# Nanobody variants against an SMI1/KNR4 family protein

Target, an SMI1/KNR4 family protein: MNEHWMNEQLIGINCLQKNDGTIIIFNCFSYSTENKKQHFCVPVCDTTVESIEKYNDDIWTYFEKFSNEIIIDNKFKIYGGEGSMGNEGFIACVDLSDNLLWAIFLTDSNPFYKIEFENNQILAYSSNNLLYKINFSHPERIDIEYKEWS

Starting nanobody, numbered sequentially along the chain: EVQLVESGGGLVQPGGSLRLSCAASGFTISEYAMSWVRQAPGKGLEWIGVILRNGNADYNPSLKSLVTISRDNSKNTLYLQMNSLRAEDTATYYCARKARPLIGDSPFLLDIWGQGTTVTVSS

Modelled complex:
């Protein structure tokens, strides 16, 4: 994990990926009600980097940071940005030495250009006007604020 | 003014190779991620890949073995090498500049596009 992070690579699927090699796969979807579109990213299974690499080729994708950096409790730094395809986004938590602790990669979130922190939640702003609220203690728990339905 | 101009398209036989060029003017290509996208007749846009500002490249997994993106910063030019071409690779090929940051609905978040160059793979 950290070796790829230092080479600006993440696993390029909808997942939470942790420094110990554990991965939580997300199902990310949306559906429309009469007046608004709702967005979800929900955990659907646990796996490992080793298992994914064994059965899949070319899982690693390059990323670029876009967002501001935030520091939490003088222990953690949070970054946001994009994958190599334009509609991809990521949020990463690192220690103060920039070693990866965990990252969320999302294939259709658009880039995250702004990060805030409040009430133990990371607030990640996507360039398509969605707000992803990520529980800092349980980053697999993501709430997505619906901004517009036309 | 900012402009991208593709060239190098044409007729090629199946199994052949082709290198497309994209000349940029009005900006420095090494300061942006640059992408190739194609559109087959009657189909939607298909993302081919990107070369990032640091020179790393990523590709559509279905095309990765067939294509290579590179650039020559001294000529401000982006390249797409294509190999083992098949009839299904017949398309208009576009180079495009990745927006930073872009809020909106541009395909693949690409803000500046070239006019396209047409590749036809046919015996």
């Amino acid at each position: 994990m950290n070796e790829h992070w230092m080479n600006e690579q993440l696993i390029g699927i909808n997942c939470l990926q942790k420094n110990d090699g554990t991965i939580i796969i997300f199902n990310c979807f949306s559906y429309s009600t009469e007046n608004k579109k709702q967005h979800f990213c929900v955990p659907v299974c646990d796996t490992t980097v080793e298992s994914i690499e064994k059965y899949n080729d070319d899982i690693w994708t390059y990323f670029e940071k876009f967002s501001n950096e935030i520091i939490i409790d003088n222990k953690f730094k949070i970054y946001g940005g994009e994958g190599s395809m334009g509609n991809e986004g990521f949020i990463a938590c690192v220690d103060l030495s920039d070693n990866l602790l965990w990252a969320i990669f999302l294939t259709d979130s658009n880039p995250f250009y702004k990060i805030e922190f409040e009430n133990n939640q990371i607030l990640a702003y996507s360039s398509n006007n969605l707000l992803y609220k990520i529980n800092f203690s349980h980053p697999e728990r993501i709430d997505i604020e619906y901004k517009e339905w036309s | 003014e900012v402009q991208l101009v593709e060239s190098g398209g044409g007729l090629v036989q199946p199994g052949g190779s082709l290198r497309l060029s994209c000349a940029a003017s009005g900006f420095t290509i090494s300061e942006y991620a640059m992408s190739w996208v194609r559109q087959a007749p009657g189909k939607g846009l298909e993302w081919i890949g990107v070369i990032l500002r640091n020179g790393n490249a990523d590709y559509n997994p279905s095309l990765k073995s067939l294509v290579t993106i590179s650039r020559d910063n001294s000529k401000n030019t982006l390249y797409l090498q294509m190999n083992s071409l098949r009839a299904e690779d017949t398309a208009t090929y576009y180079c495009a500049r990745k927006a930073r940051p872009l809020i909106g609905d541009s395909p693949f978040l690409l803000d500046i596009w070239g006019q396209g160059t047409t590749v036809t793979v046919s015996s």

All structures and binding effects described here were predicted by computation, and none was measured.

## Candidate 1: N to W at 56, A to K at 57, K to Y at 98

The starting nanobody, as the first template, received three swaps: N to W at position 56 and A to K at position 57 in CDR2, and K to Y at position 98 in CDR3. N56 had rested against target Y62, which A57 only grazed. K98 had formed a salt bridge with target E82 and hydrogen bonds to the backbone of G83 and S84.

The combination was computed to be unfavorable and was dropped. No reliable pose emerged. Losing the charge pair with E82 may have contributed, but the swaps were not separated.

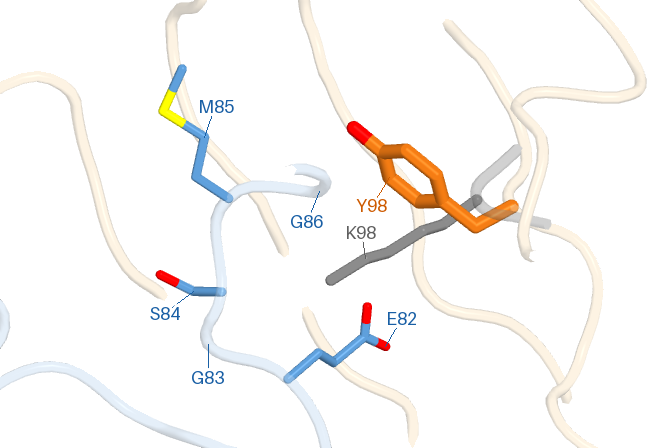
K to Y at position 98, laid onto the template's pose, with the old side chain gray, the new one orange and target E82, G83, S84, M85 and G86 blue. Dashes in these pictures mark polar contacts in a single prediction; the text goes by what most predictions agree on, which may be fewer bonds.

## Candidate 2: R to M at 100

The swap was R to M at position 100 in CDR3, where arginine had leaned on target F66. Predicted affinity was lower, and the template stayed. The variant could not be placed with confidence. Methionine could in principle also cover an aromatic ring, so the loss may have involved arginine's charge near an acidic surface.

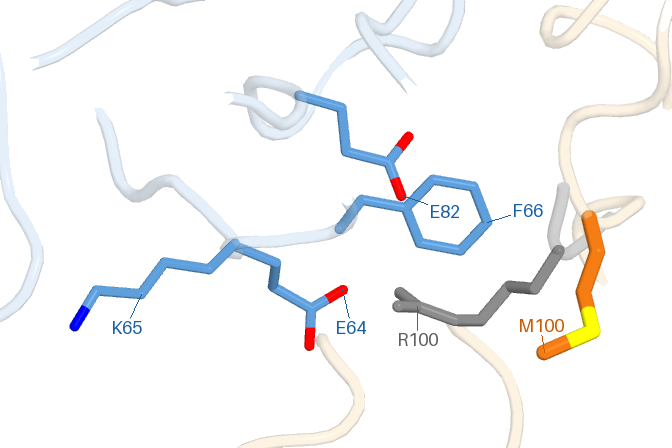
R to M at position 100, with target E64, K65, F66 and E82.

## Candidate 3: L to P at 102

L to P at position 102 changed a CDR3 residue whose backbone had hydrogen-bonded to target S127. The swap was predicted to stabilize the complex greatly, and this candidate became the template.

P102 kept that bond and settled against target F66 and P111. Binder R100 left F66, while K98 lost its packing with target E82 and its bond to S84. The compact proline ring probably fitted the two target rings well, and may also have restrained the loop in a useful shape.

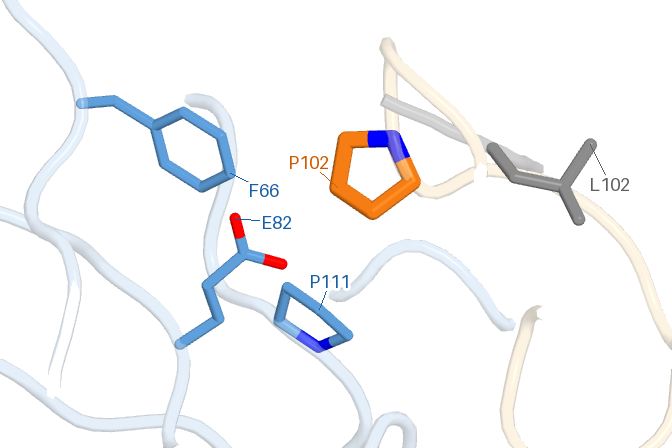
L to P at position 102, with target F66, E82 and P111.

## Candidate 4: D to Y at 58

The swap was D to Y at position 58 in CDR2. The aspartate had hydrogen-bonded to target T61, S84 and the backbone of Y62. The candidate was far inferior by the score and was set aside, with no dependable pose. A bulky ring probably could not replace a small carboxylate that accepted hydrogen bonds from closely spaced donors.

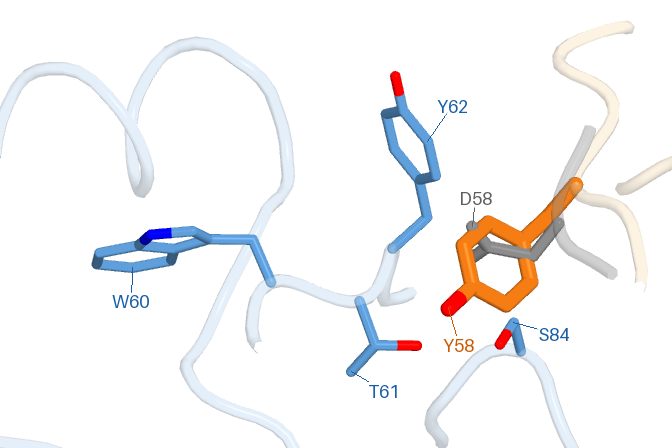
D to Y at position 58, with target W60, T61, Y62 and S84.

## Candidate 5: D to R at 58, I to V at 103, G to Q at 104

D to R at position 58 was combined with two CDR3 swaps, I to V at position 103 and G to Q at position 104. Binder D58 had bonded to target T61, Y62 and S84, I103 had lain against S127, and G104 had brushed N110 and S127.

Predicted affinity was much lower, so the template was retained. The binding geometry was uncertain. Charge reversal at 58 was a plausible cause, although the CDR3 swaps could have shared the blame.

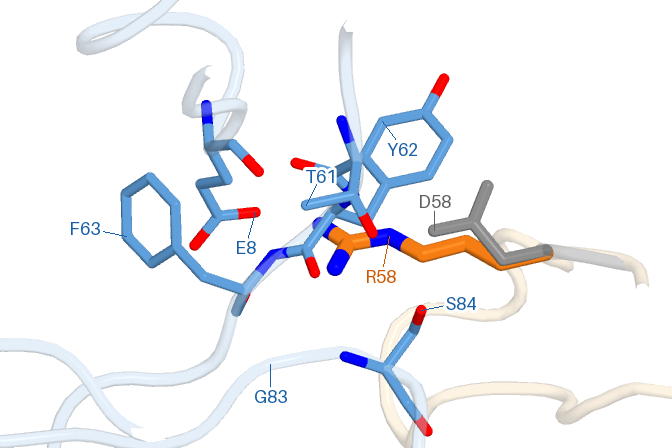
D to R at position 58, overlaid on the template's pose, with target E8, T61, Y62, F63, G83 and S84.

## Candidate 6: D to T at 58, K to S at 98, P to I at 102

This candidate carried D to T at position 58, K to S at position 98 and P to I at position 102. The old residues had supplied, respectively, the hydrogen bonds around target T61, the salt bridge to E82 and the packing against F66 and P111.

The set was computed to be strongly unfavorable and was not kept. No trustworthy pose was found. With polar, charged and nonpolar contacts all altered together, the loss could not be assigned to one swap.

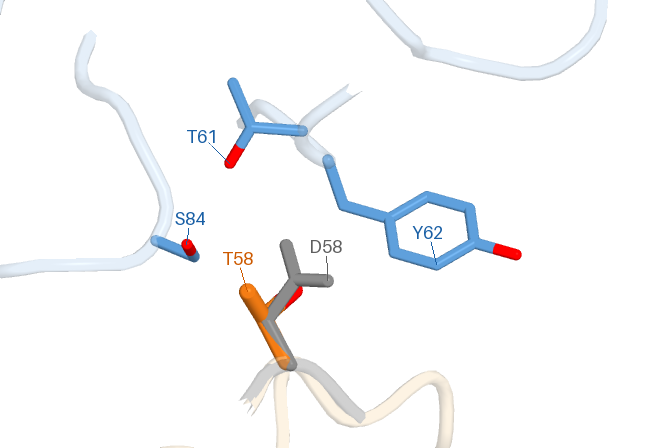
D to T at position 58, overlaid on the template's pose, with target T61, Y62 and S84.

## Candidate 7: V to L at 50, R to N at 53, I to E at 103

The swaps were V to L at position 50 and R to N at position 53 in CDR2, with I to E at position 103. V50 had sat against target S84, R53 had formed a salt bridge with E64, and I103 had contacted S127.

Together they were predicted to destabilize the complex severely, and the template stood. The new contacts could not be resolved. Removing a positive charge and adding a negative one may have suited this acidic surface poorly, though crowding at 50 was also possible.

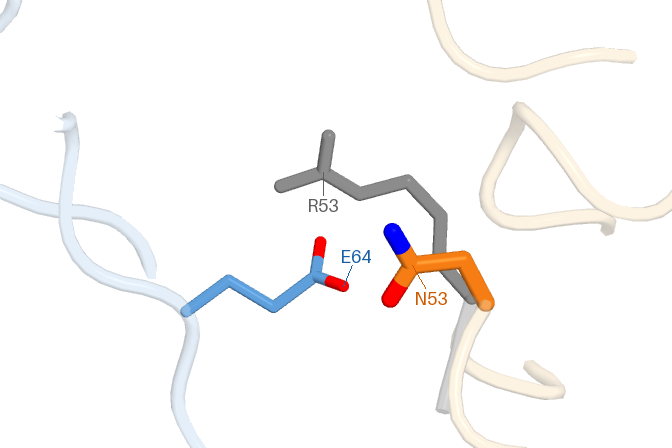
R to N at position 53, laid onto the template's pose, with target E64.

## Candidate 8: K to R at 98

K to R at position 98 replaced the lysine that had paired with target E82 and bonded to the G83 backbone. The swap was computed to be roughly neutral and was not carried forward.

R98 preserved both interactions, packed against E82 and G86, and added a bond to the S84 backbone. Binder P101 also reached target F66. Either cation seemed adequate here, and the extra contacts brought no clear benefit.

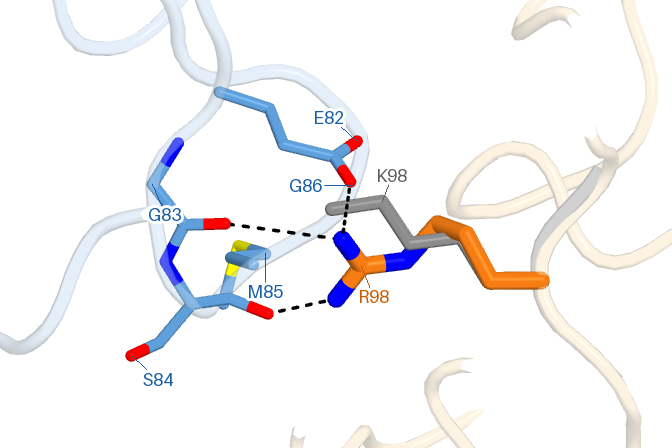
K to R at position 98, with target E82, G83, S84, M85 and G86.

## Candidate 9: N to S at 54, G to P at 104, L to G at 109

N to S at position 54 in CDR2 came with G to P at position 104 and L to G at position 109 in CDR3. N54 had hydrogen-bonded to target E8, G104 had skimmed N110 and S127, and L109 had packed against G86, N110 and P111.

The candidate was far superior by the score, and all three swaps entered the template. Each new residue made only glancing contact: S54 with target E8 and E64, P104 with N110 and S127 to N129, and G109 with G86. However, binder F108 gained a backbone-to-backbone hydrogen bond with target G86, K98 again packed against E82, and P102 traded its bond to S127 for packing.

Removing the leucine may have let the loop approach G86, and proline may have stiffened it, but the gain belonged to the three swaps as a group.

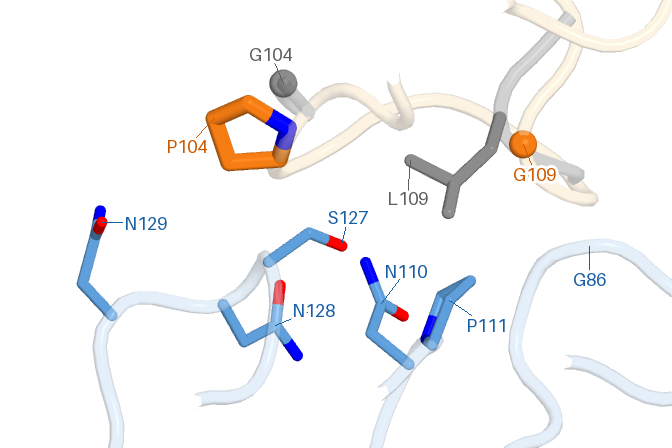
L to G at position 109 and G to P at position 104, with target G86, N110, P111, S127, N128 and N129.

## Candidate 10: P to L at 102

P to L at position 102 restored the starting residue where proline had contacted target F66, P111 and S127. Predicted affinity was much lower, and proline stayed.

Leucine touched the same residues, while binder K98 lost its packing against target E82. The contacts alone explained little. Since proline was favored over leucine in both backgrounds, its shape or backbone restraint probably mattered more than simply reaching the patch.

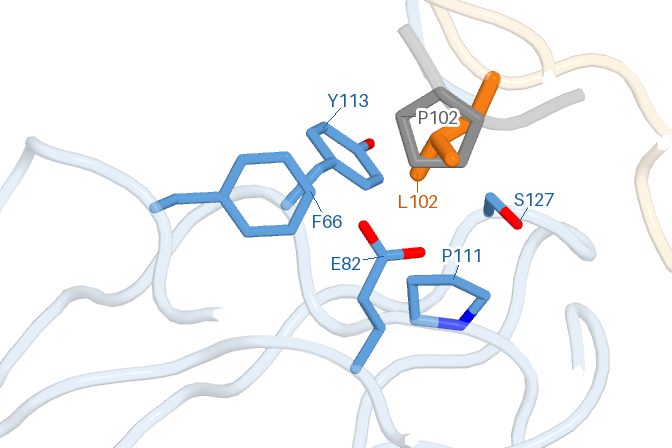
P to L at position 102, with target F66, E82, P111, Y113 and S127.

## Candidate 11: G to S at 109

The swap was G to S at position 109, where glycine had only grazed target G86. It was computed to be highly unfavorable and was discarded.

Serine pressed against G86, and the backbone bond between binder F108 and G86 disappeared, as did K98's packing with target E82. New contacts from K98 to target S84 and from P102 to Y113 did not compensate. The F108 bond was absent with both leucine and serine at 109, suggesting that even a small side chain held the backbones apart.

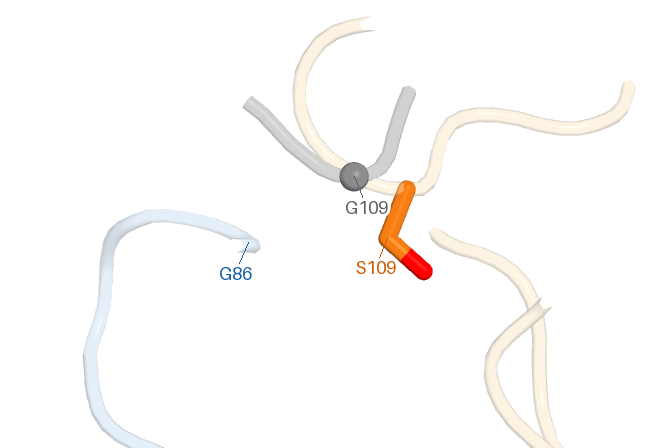
G to S at position 109, with target G86.

## Candidate 12: L to F at 52

L to F at position 52 enlarged a CDR2 side chain that had rested on target Y62 and E64. The candidate was inferior by the score, so leucine remained.

F52 additionally reached target F63 and S84. Binder K98, R100 and P102 gained contacts with target S84, F66 and Y113, respectively, but K98 no longer packed against E82. The larger ring may have shifted the interface into a broader but poorer fit.

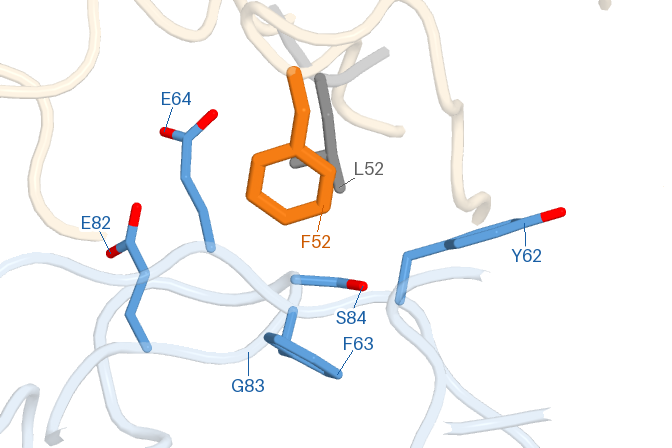
L to F at position 52, with target Y62, F63, E64, E82, G83 and S84.

## Candidate 13: A to I at 57

The swap was A to I at position 57, where alanine had made marginal contact with target Y62. Predicted affinity was about the same, and the template was unchanged. Isoleucine likewise only brushed Y62, although binder K98 gained a salt bridge with target E64 and contact with G86. This side chain probably lay too far out to contribute much.

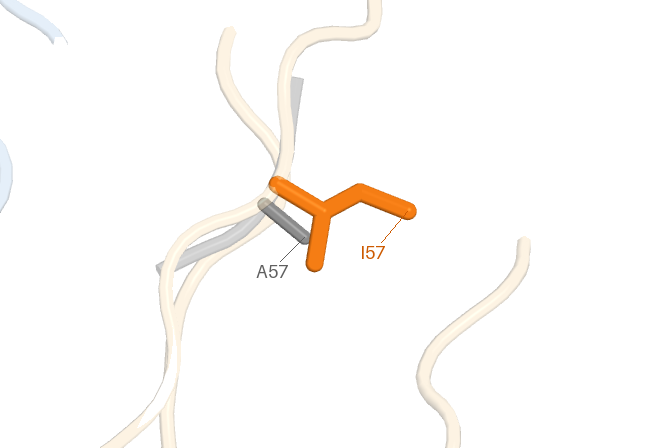
A to I at position 57, with no target residue near enough to be drawn.

## Candidate 14: R to K at 53

R to K at position 53 altered a residue that had held target E64 through a salt bridge and a backbone hydrogen bond. The swap was predicted to destabilize the complex and was not adopted.

Lysine kept the backbone bond and lay against E64, but the salt bridge was gone. Charge alone seemed insufficient, perhaps because pairing required the reach and flat shape of arginine's guanidinium group.

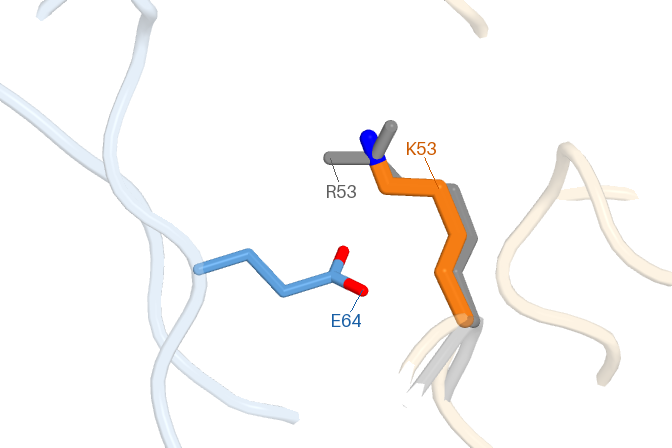
R to K at position 53, with target E64.

## Candidate 15: L to D at 52

L to D at position 52 replaced the leucine that had packed against target Y62 and E64. Computed affinity was far lower, leaving the template in place. No credible pose was obtained. Aspartate probably gave up nonpolar contact with Y62 while bringing a repelling charge close to E64.

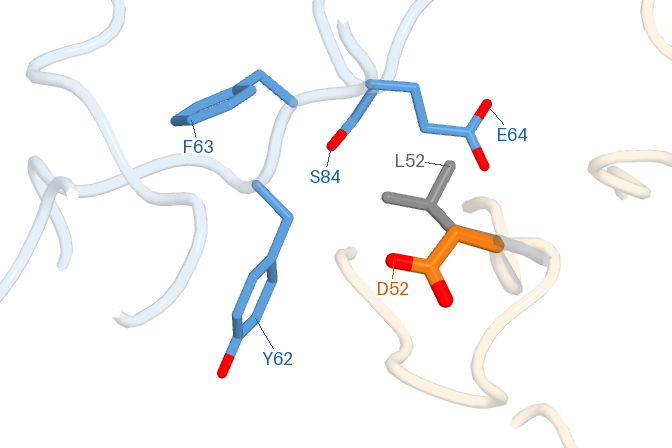
L to D at position 52, overlaid on the template's pose, with target Y62, F63, E64 and S84.

## Candidate 16: R to W at 53

The swap was R to W at position 53, where arginine had paired with target E64. It was computed to be very unfavorable, and arginine was retained. The variant had no well-defined placement. Tryptophan could not form the salt bridge, and its bulk may explain why it cost more than lysine.

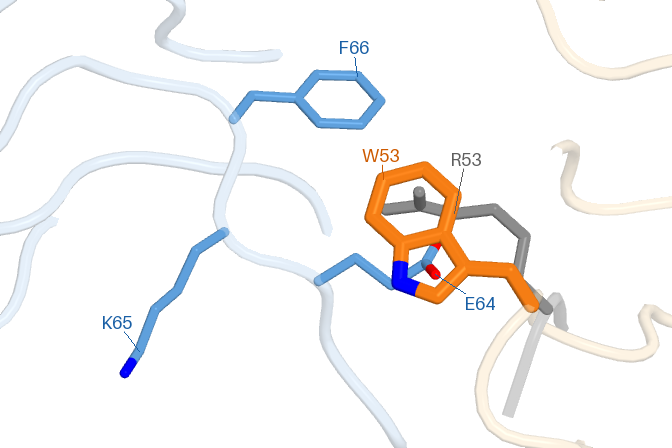
R to W at position 53, with target E64, K65 and F66.

## The final template and what the predictions favored

Candidate 9 was the best design, with far higher predicted affinity than the start and a confidently modelled interface. It carried N to S at position 54, L to P at position 102, G to P at position 104 and L to G at position 109.

Final nanobody: EVQLVESGGGLVQPGGSLRLSCAASGFTISEYAMSWVRQAPGKGLEWIGVILRSGNADYNPSLKSLVTISRDNSKNTLYLQMNSLRAEDTATYYCARKARPPIPDSPFGLDIWGQGTTVTVSS

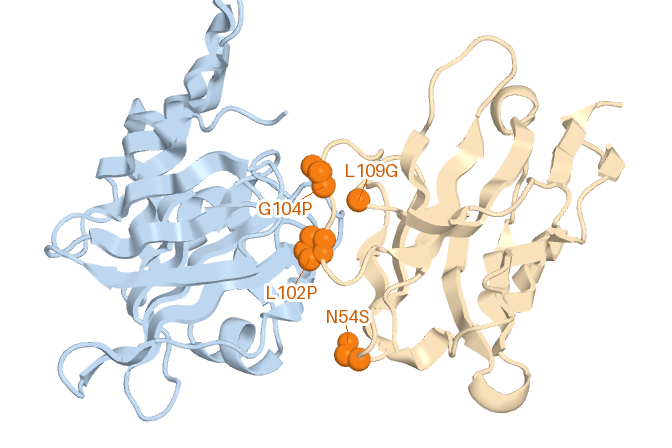
The whole final complex, with the target pale blue, the binder pale orange and the side chains that differ from the start as orange spheres.

In CDR2, the predictions favored a medium-sized aliphatic residue at 52 against target Y62, arginine at 53 for E64, and aspartate at 58 to bond with T61, Y62 and S84. Binder V50 and N56 added packing against target S84 and Y62. In the framework, W47 covered target S84 and M85, and K64 paired with the target's D58, though neither was varied.

In CDR3, they favored lysine or arginine at 98 for target E82, proline at 102 against F66 and P111, and glycine at 109, which apparently let F108 bond to the G86 backbone while resting on M85. The backbone of binder I103 bonded to target N110. S54 and P104 were never tested alone, so their value remained open.

The predictions argued against an aromatic or acidic residue at 52, lysine or tryptophan at 53, replacing the aspartate at 58, methionine at 100, leucine at 102 and a side chain at 109. Overall, they favored well-placed charge pairs and a close backbone fit over additional contacts from larger side chains.